Side-chain replacements in a minibinder against a Thalassospira AsnC-type protein

The starting design is a 65-residue minibinder modelled with its fourth strand paired to a strand of the target, an HTH AsnC-type domain-containing protein from Thalassospira. Neighbouring binder side chains reach over to a target helix.

Target sequence, possibly a single domain: MIKIDAINHKILRALQANAKLTNLALSKLVGLSPSPCLDRVKKLEKEKVIKRYRAVINIEKLCPHVRVFAEVTLEGKGVDDYKKFADAIREIPEVVAGYRISGPYDYMLCLVCRDVQHYHSLSEEMIYGHLGITKFIGHVALAQTKAFKGFPV

Starting binder: MRFNRELLSKEEKNGKRVESYKSKRGGFGIYLFFVDKNTLVRMDGYADKKEAEEELKKQKKEFFK

The predicted pose of the binder on its target:
């Protein structure tokens, strides 16, 4: 089990804010010499505390899109019903996130489509694609109030 | 919008519109709009007719406020 001390928390915060920091710049920020700083980063990566580095893409500058948050209810409530649904949505690129949730609905999905016609076609394929869906409530995101900027670490 | 479905009802009030549809695939849809710029707000699909009718009644009451 990896130890997450105050220095490792500072490393995680710094890298979440700017993953292009050099090791030298990072070591200065966290109060270490370069060698022990690098060792700590490598251990965080090896232990999958840092899973990967990714560019955050501003799709507003690429193309029009519609974002939809969908509450999904399945007919069957067994492990196999959930597995079948989960496996299927993993193969749908427009479903950018999904969670099995507590409460009156089984799943909350986030979909990003080119336009309303694209969303309509995709949602019909999902609803009538033998995934066990009885209800699919698609809330259109009218504005993004706050972007995800990382976890508080 | 070009949807492959049959319009069952359409009602407009207070700058908002509620439409219900029967899908050719046997399901039911409820779509909510702001009339200004024909802005889609919500698009639902239901397998069960009675559940769709109950939700339509609820949305006409709540969405038109």
């Amino acid at each position: 089990m990896i130890k997450i001390d105050a220095i490792n928390h500072k490393i995680l915060r710094a890298l979440q804010a700017n993953a292009k920091l050099t090791n030298l710049a990072l070591s200065k920020l966290v109060g270490l010499s370069p060698s022990p700083c690098l060792d700590r980063v490598k251990k965080l990566e090896k232990e999958k505390v840092i899973k990967r580095y990714r560019a955050v893409i501003n799709i507003e500058k690429l193309c029009p899109h519609v974002r939809v948050f969908a509450e999904v209810t399945l007919e069957g409530k067994g492990v196999d019903d959930y597995k079948k649904f989960a496996d299927a949505i993993r193969e749908i690129p427009e479903v950018v996130a999904g969670y099995r949730i507590s409460g009156p609905y089984d799943y909350m999905l986030c979909l990003v489509c080119r336009d309303v016609q694209h969303y309509h076609s995709l949602s019909e394929e999902m609803i009538y694609g033998h995934l066990g869906i009885t209800k699919f409530i698609g809330h259109v995101a009218l504005a993004q109030t706050k972007a995800f900027k990382g976890f508080p670490v | 919008m070009r949807f492959n479905r049959e319009l069952l009802s359409k009602e407009e009030k207070n700058g908002k519109r509620v439409e219900s549809y029967k899908s050719k695939r046997g399901g039911f849809g409820i779509y909510l709009f702001f009339v200004d710029k024909n802005t889609l707000v919500r698009m639902d699909g239901y397998a069960d007719k009675k559940e769709a009718e109950e939700e339509l009644k609820k949305q006409k009451k709540e969405f038109f406020k």

Binder residues 41, 43, 45 and 47 make backbone hydrogen bonds with target Val140, Gly138, Phe136 and Thr134, respectively. The helix presents Val116, Tyr119, His120, Glu124 and Tyr128. Throughout, residues numbered above 65 are the target's and the rest are the binder's. All structures and binding changes here come from computation, with nothing measured at the bench. Each trial modifies the reference, meaning the best design so far.

Trial 1. The replacements are p.Met1Gly + p.Glu51Asp. Met1 rests against target Val116, and Glu51 forms a salt bridge with Lys135. The pair is predicted to be neutral, so the reference stands. Gly1 only grazes Ser121, while the shorter Asp51 touches Lys135 without the salt bridge. Neither original contact appears essential.

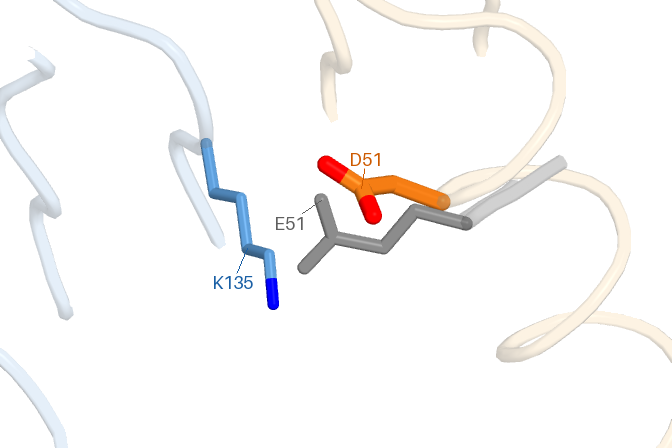
The p.Glu51Asp site beside target Lys135, with the old side chain in gray, the new one in orange and target residues in blue. Each close-up shows one of several predicted models, with close polar atoms joined by dashes; the text goes by what most predictions agree on, which may be fewer bonds.

Trial 2. In p.Arg25Lys, the outgoing loop arginine lies against target Tyr128. This is predicted to be tolerated, without improving on the reference. Lysine keeps the contact, probably because either long side chain can lie along an aromatic ring.

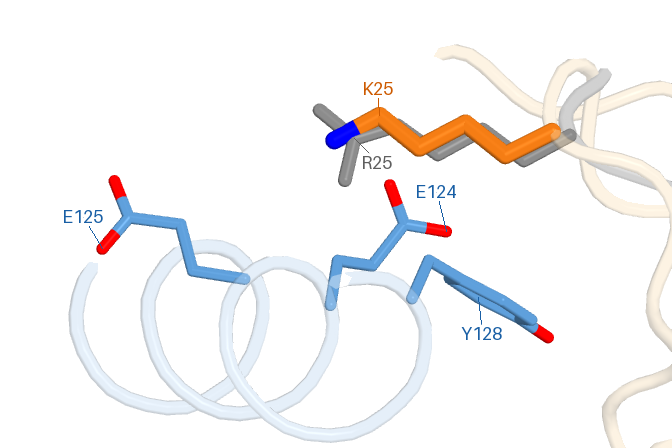
The p.Arg25Lys site with target Glu124, Glu125 and Tyr128.

Trial 3. Next comes p.Leu40Gln + p.Arg42Lys, on the pairing strand. Leu40 nestles against target Val116 and Val140, and Arg42 against Ile137 and His139. The combination is predicted to be severely damaging and is discarded. The variant cannot be placed on the target with confidence, so its contacts are unknown. A polar amide plausibly suits the two valines poorly, but the lysine could also be responsible.

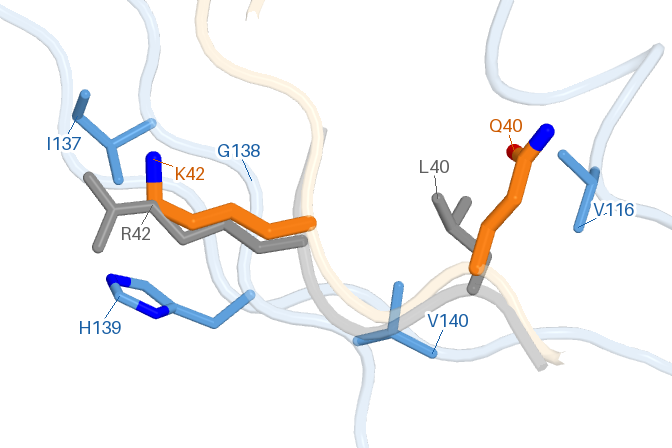
The p.Leu40Gln + p.Arg42Lys variant superimposed on the reference pose, with target Val116, Ile137, His139 and Val140.

Trial 4. On the same strand, p.Asp44Tyr + p.Tyr46Leu alters two residues that touch target Ile137, with Tyr46 also meeting Lys135. Affinity is expected to fall sharply, and the reference is retained. No reliable binding arrangement emerges. Moving the aromatic bulk along the strand may spoil the fit around Ile137, though the two effects cannot be separated.

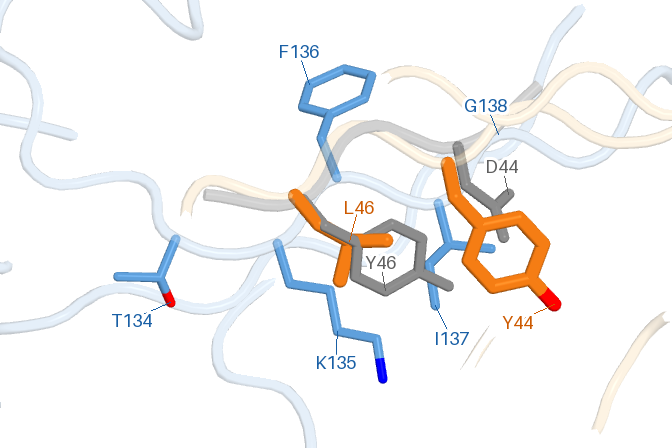
The p.Asp44Tyr + p.Tyr46Leu sites with target residues Thr134 to Gly138.

Trial 5. This trial makes p.Gly29Glu + p.Ala47Lys. Gly29 has no persistent target contact, while Ala47 touches Thr134 and bonds to its backbone. The pair is predicted to be advantageous and becomes the reference. Lys47 preserves those interactions, reaches Ile127 and Tyr128, and hydrogen-bonds to the backbone of Ile127 and Ile133. Glu29 sits near the like-charged Glu124, and Ser23 loses its hydrogen bond to that residue. The lysine's reach is an attractive explanation, but neither replacement is tested alone.

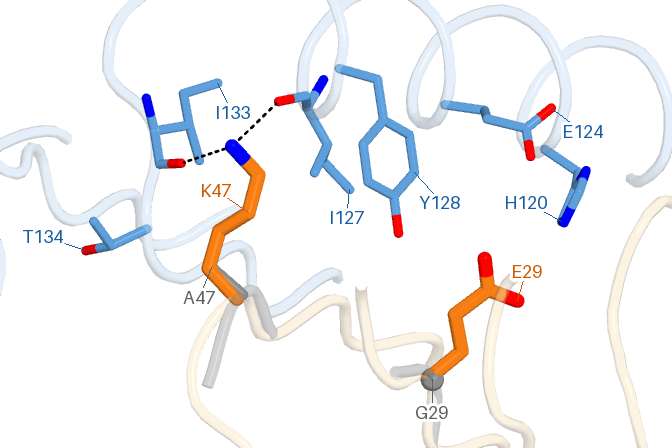
The p.Gly29Glu + p.Ala47Lys sites with target Glu124, Ile127, Tyr128, Ile133 and Thr134.

Trial 6. The replacement p.Glu29Tyr removes the acid lying near target Glu124. It is predicted to diminish binding and is dropped. Tyr29 finds no lasting partner, Tyr31 loses its contacts with His120, and Arg25 leaves Glu124, although Phe28 gains contacts with Ile127, Ile133 and Thr134. The ring may shift the local fit enough to outweigh any relief of charge repulsion.

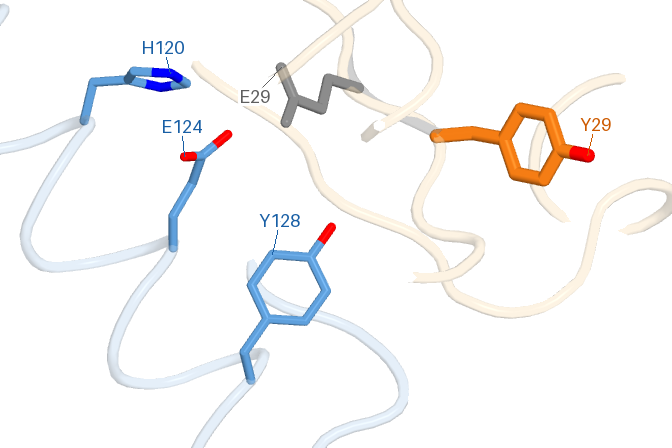
The p.Glu29Tyr site with target His120, Glu124 and Tyr128.

Trial 7. With p.Arg25His, the residue replaced is an arginine now touching both Glu124 and Tyr128 of the target. The predicted effect is neutral, leaving the reference in place. His25 keeps both contacts and adds a hydrogen bond to Glu124. That bond may gain little because it competes with water.

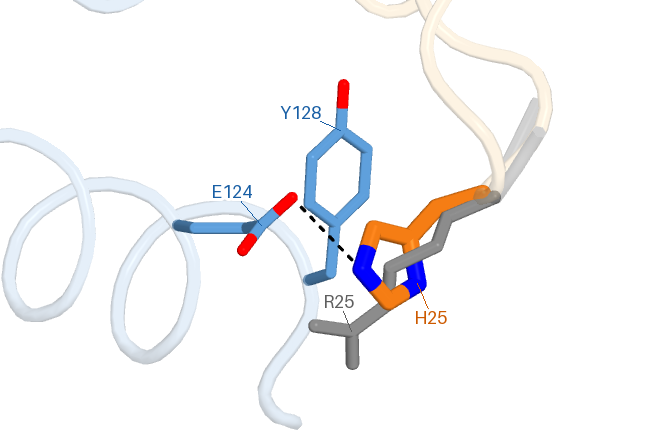
The p.Arg25His site with target Glu124 and Tyr128.

Trial 8. In p.Gly45Phe, the original glycine contributes only backbone pairing with target Phe136. This replacement is expected to enhance affinity greatly, and it is carried into the new reference. Phe45 keeps the pairing and settles against Ile127, Tyr128, Ile133 and Thr134. The ring probably fills a largely hydrophobic space between the target's helix and strand that glycine leaves empty. Nearby, Glu29 gains a hydrogen bond to Tyr128, while Lys47 gives up Ile127 and now forms a salt bridge with Glu75.

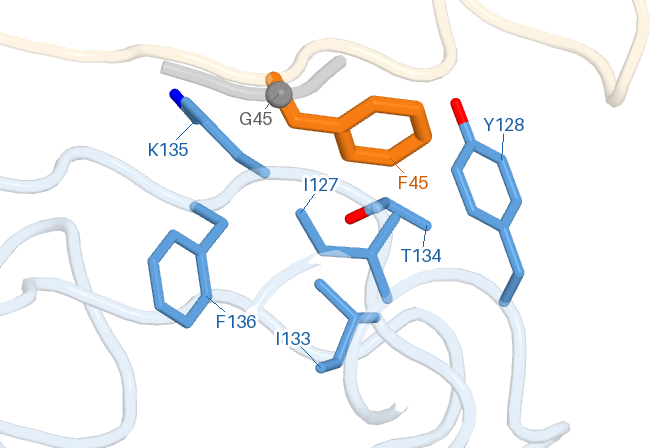
The p.Gly45Phe site with target Ile127, Tyr128, Ile133, Thr134 and Phe136.

Trial 9. Here p.Glu51Asp is made alone, shortening the acid that pairs with target Lys135. It is predicted to be tolerated, and the reference stays. This time Asp51 retains the salt bridge, suggesting that the flexible lysine can accommodate either length.

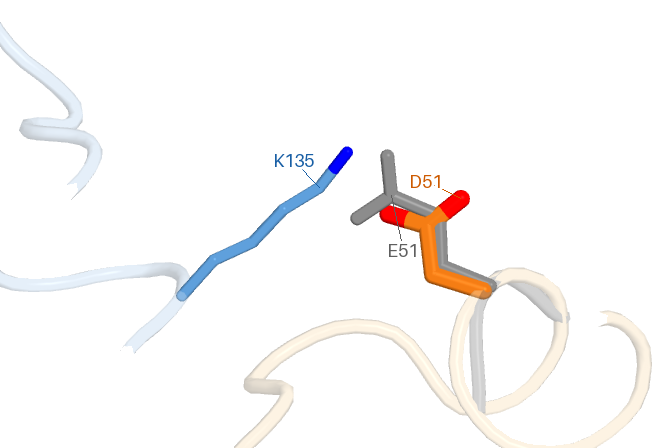
The p.Glu51Asp site with target Lys135.

Trial 10. The trial combines p.Arg25Lys + p.Gly27Ile. Arg25 leans on target Tyr128, whereas Gly27 makes no consistent contact. Together they are predicted to be deleterious and are set aside. Lys25 stays on Tyr128, and Ile27 meets Ile127 and Tyr128. However, Glu29 trades its bond with Tyr128 for one with His120, and packing is lost between Tyr31 and His120 and between Leu40 and Tyr119. Isoleucine may crowd a surface that Phe45 already occupies.

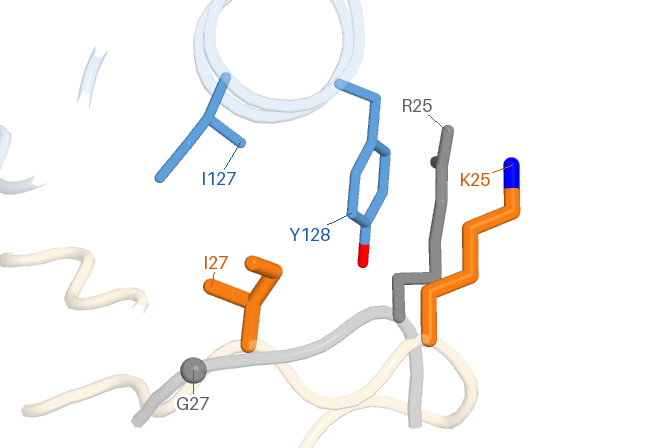
The p.Arg25Lys + p.Gly27Ile sites with target Ile127 and Tyr128.

Trial 11. In p.Arg25Lys + p.Phe64Leu, the arginine on target Tyr128 changes along with a helix residue that has no regular target contact. Predicted binding is essentially unchanged, as is the reference. Lys25 takes over the tyrosine contact and Leu64 also stays clear of the target, which likely explains the indifference.

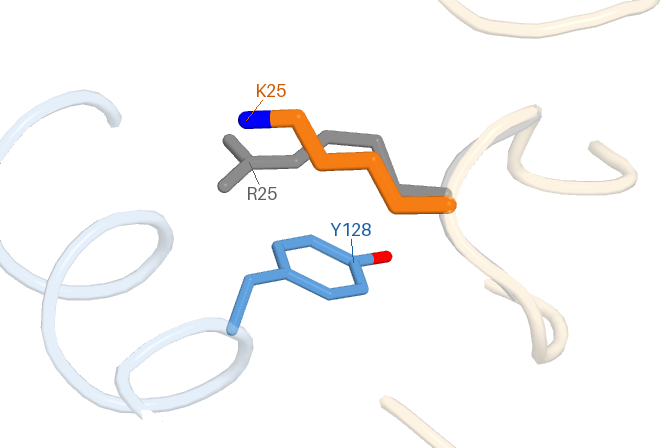
The p.Arg25Lys site with target Tyr128.

Trial 12. The replacements are p.Glu29His + p.Phe45Lys. Glu29 bonds to target Tyr128 near Glu124, and Phe45 covers Ile127, Tyr128, Ile133 and Thr134. The pair is expected to reduce affinity and is not kept. His29 hydrogen-bonds to Glu124. Lys45 maintains the backbone pairing but turns toward His120 and Ser123, bonding to both and forming a salt bridge with Glu124. These polar gains probably fail to repay the lost hydrophobic packing, although His29 may share the cost.

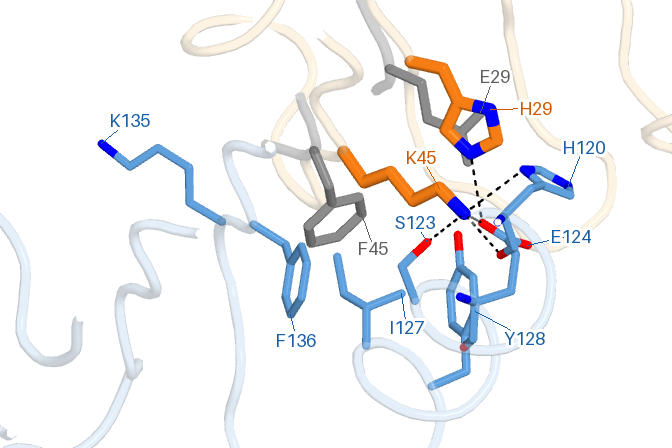
The p.Glu29His + p.Phe45Lys sites with target His120, Ser123, Glu124, Ile127 and Tyr128.

Trial 13. This trial introduces p.Tyr31Ala + p.Met43Phe. Tyr31 touches and hydrogen-bonds to target His120, while Met43 rests on Tyr119 and pairs with the Gly138 backbone. A neutral result is predicted, so the reference holds. Ala31 loses contact, and Glu29 no longer engages Glu124 or Tyr128. Phe43 keeps the backbone bond and covers both Tyr119 and His120, so one ring may be compensating for the removal of another.

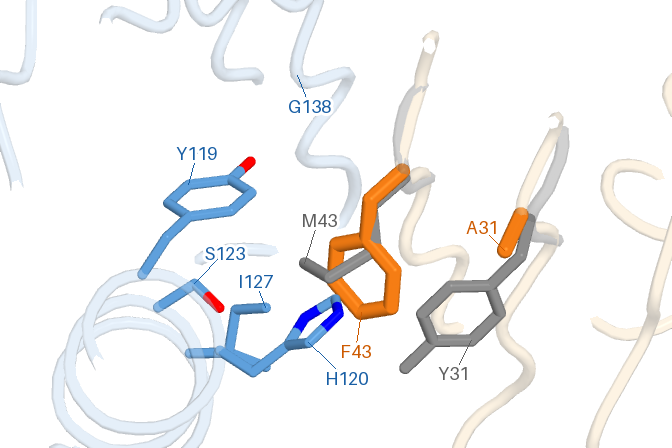
The p.Tyr31Ala + p.Met43Phe sites with target Tyr119, His120 and Gly138.

Trial 14. With p.Arg25Phe + p.Lys47Asn, two positive charges go: Arg25 on target Tyr128, and Lys47, which contacts Thr134 and pairs with Glu75. Binding is predicted to diminish, and the variant is dropped. Phe25 still meets Tyr128 and Asn47 holds Thr134, but the salt bridge disappears. That loss is a plausible cause, though an effect of Phe25 cannot be excluded.

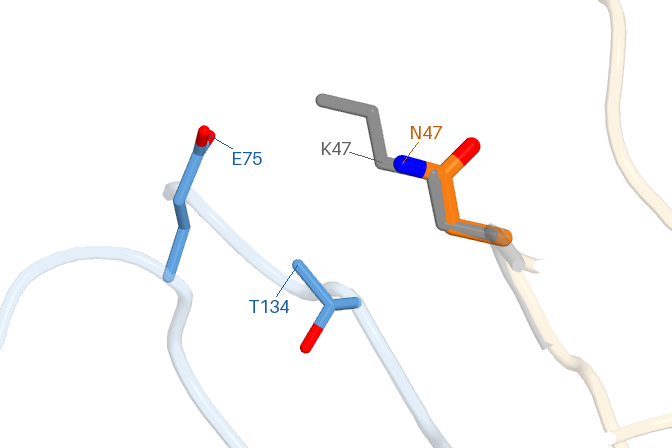
The p.Lys47Asn site with target Glu75 and Thr134.

Trial 15. In p.Arg2Tyr + p.Arg25Ile, the two loop arginines touch target His120 and Tyr128, respectively. The combination is predicted to be damaging, and the reference remains. Tyr2 contacts Gln117 and His120, and Ile25 stays on Tyr128, but Glu29 loses its bond to Tyr128 and Leu40 leaves Tyr119. These shifts do not clearly explain the result. Removing positive charge near the helix bearing Glu124 may contribute.

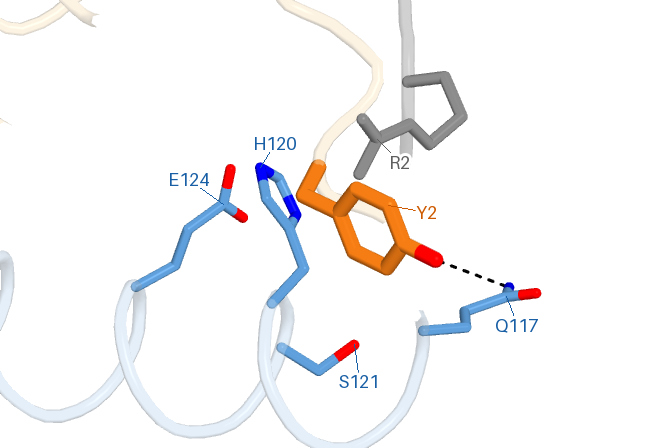
The p.Arg2Tyr site, with the old binder superimposed on the new pose, near target Gln117, His120, Ser121 and Glu124.

Trial 16. The replacement p.Arg25Lys is made alone, where arginine lies on target Tyr128. It is predicted to be neutral and is not adopted. Lys25 keeps that contact, and Arg5 gains a hydrogen bond to His120. Since the reference is the same as in trial 10, this points to Ile27 as the likely liability there.

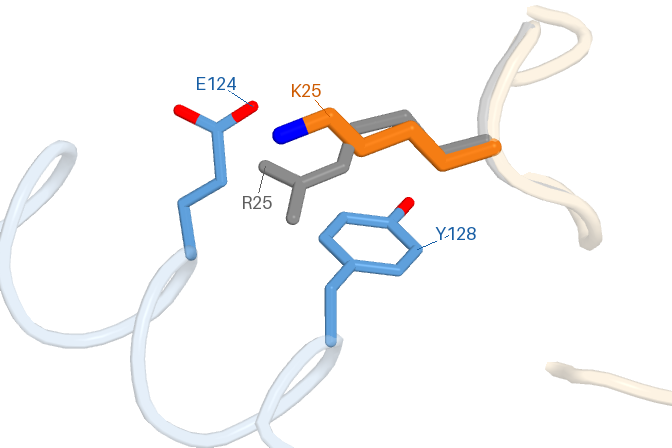
The p.Arg25Lys site with target Glu124 and Tyr128.

The best design overall is the reference from trial 8, carrying p.Gly29Glu + p.Gly45Phe + p.Ala47Lys. Its interface is confidently modelled, and it is predicted to bind far better than the starting design.

Final binder: MRFNRELLSKEEKNGKRVESYKSKRGGFEIYLFFVDKNTLVRMDFYKDKKEAEEELKKQKKEFFK

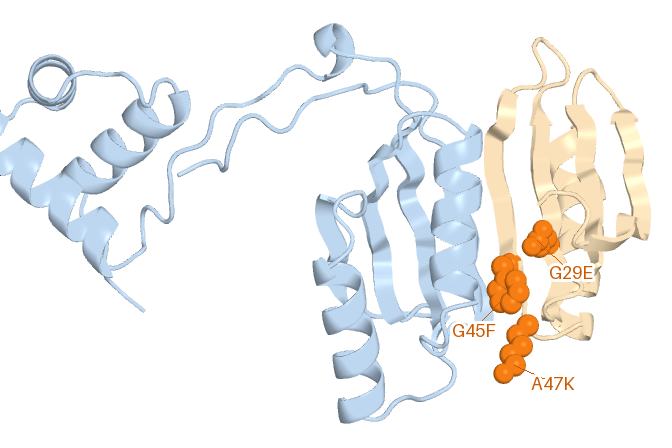
The final complex, with the target in pale blue, the binder in pale orange and the side chains that differ from the start as orange spheres.

For this target, the predictions favor a binder strand paired along Thr134 to Val140, with side chains that also engage the adjacent helix. The clearest preference is for phenylalanine at binder position 45, against Ile127, Tyr128, Ile133 and Thr134. Lys47, within reach of Glu75, and Glu29, bonded to Tyr128, are worth keeping, though their separate contributions are less certain. So are the hydrophobic Leu40 and the Arg42, Asp44 and Tyr46 grouped around Ile137, since both double replacements among these four are predicted to be very costly.

There is more freedom elsewhere. Position 25 accepts arginine, lysine or histidine, position 51 takes either acid, and His120 can apparently be covered by a ring from position 31 or 43. The predictions argue against leaving position 45 as glycine or putting tyrosine at 29. More tentatively, they discourage lysine at 45, branched bulk at 27, and exchanging the positive loop residues for hydrophobic or uncharged ones.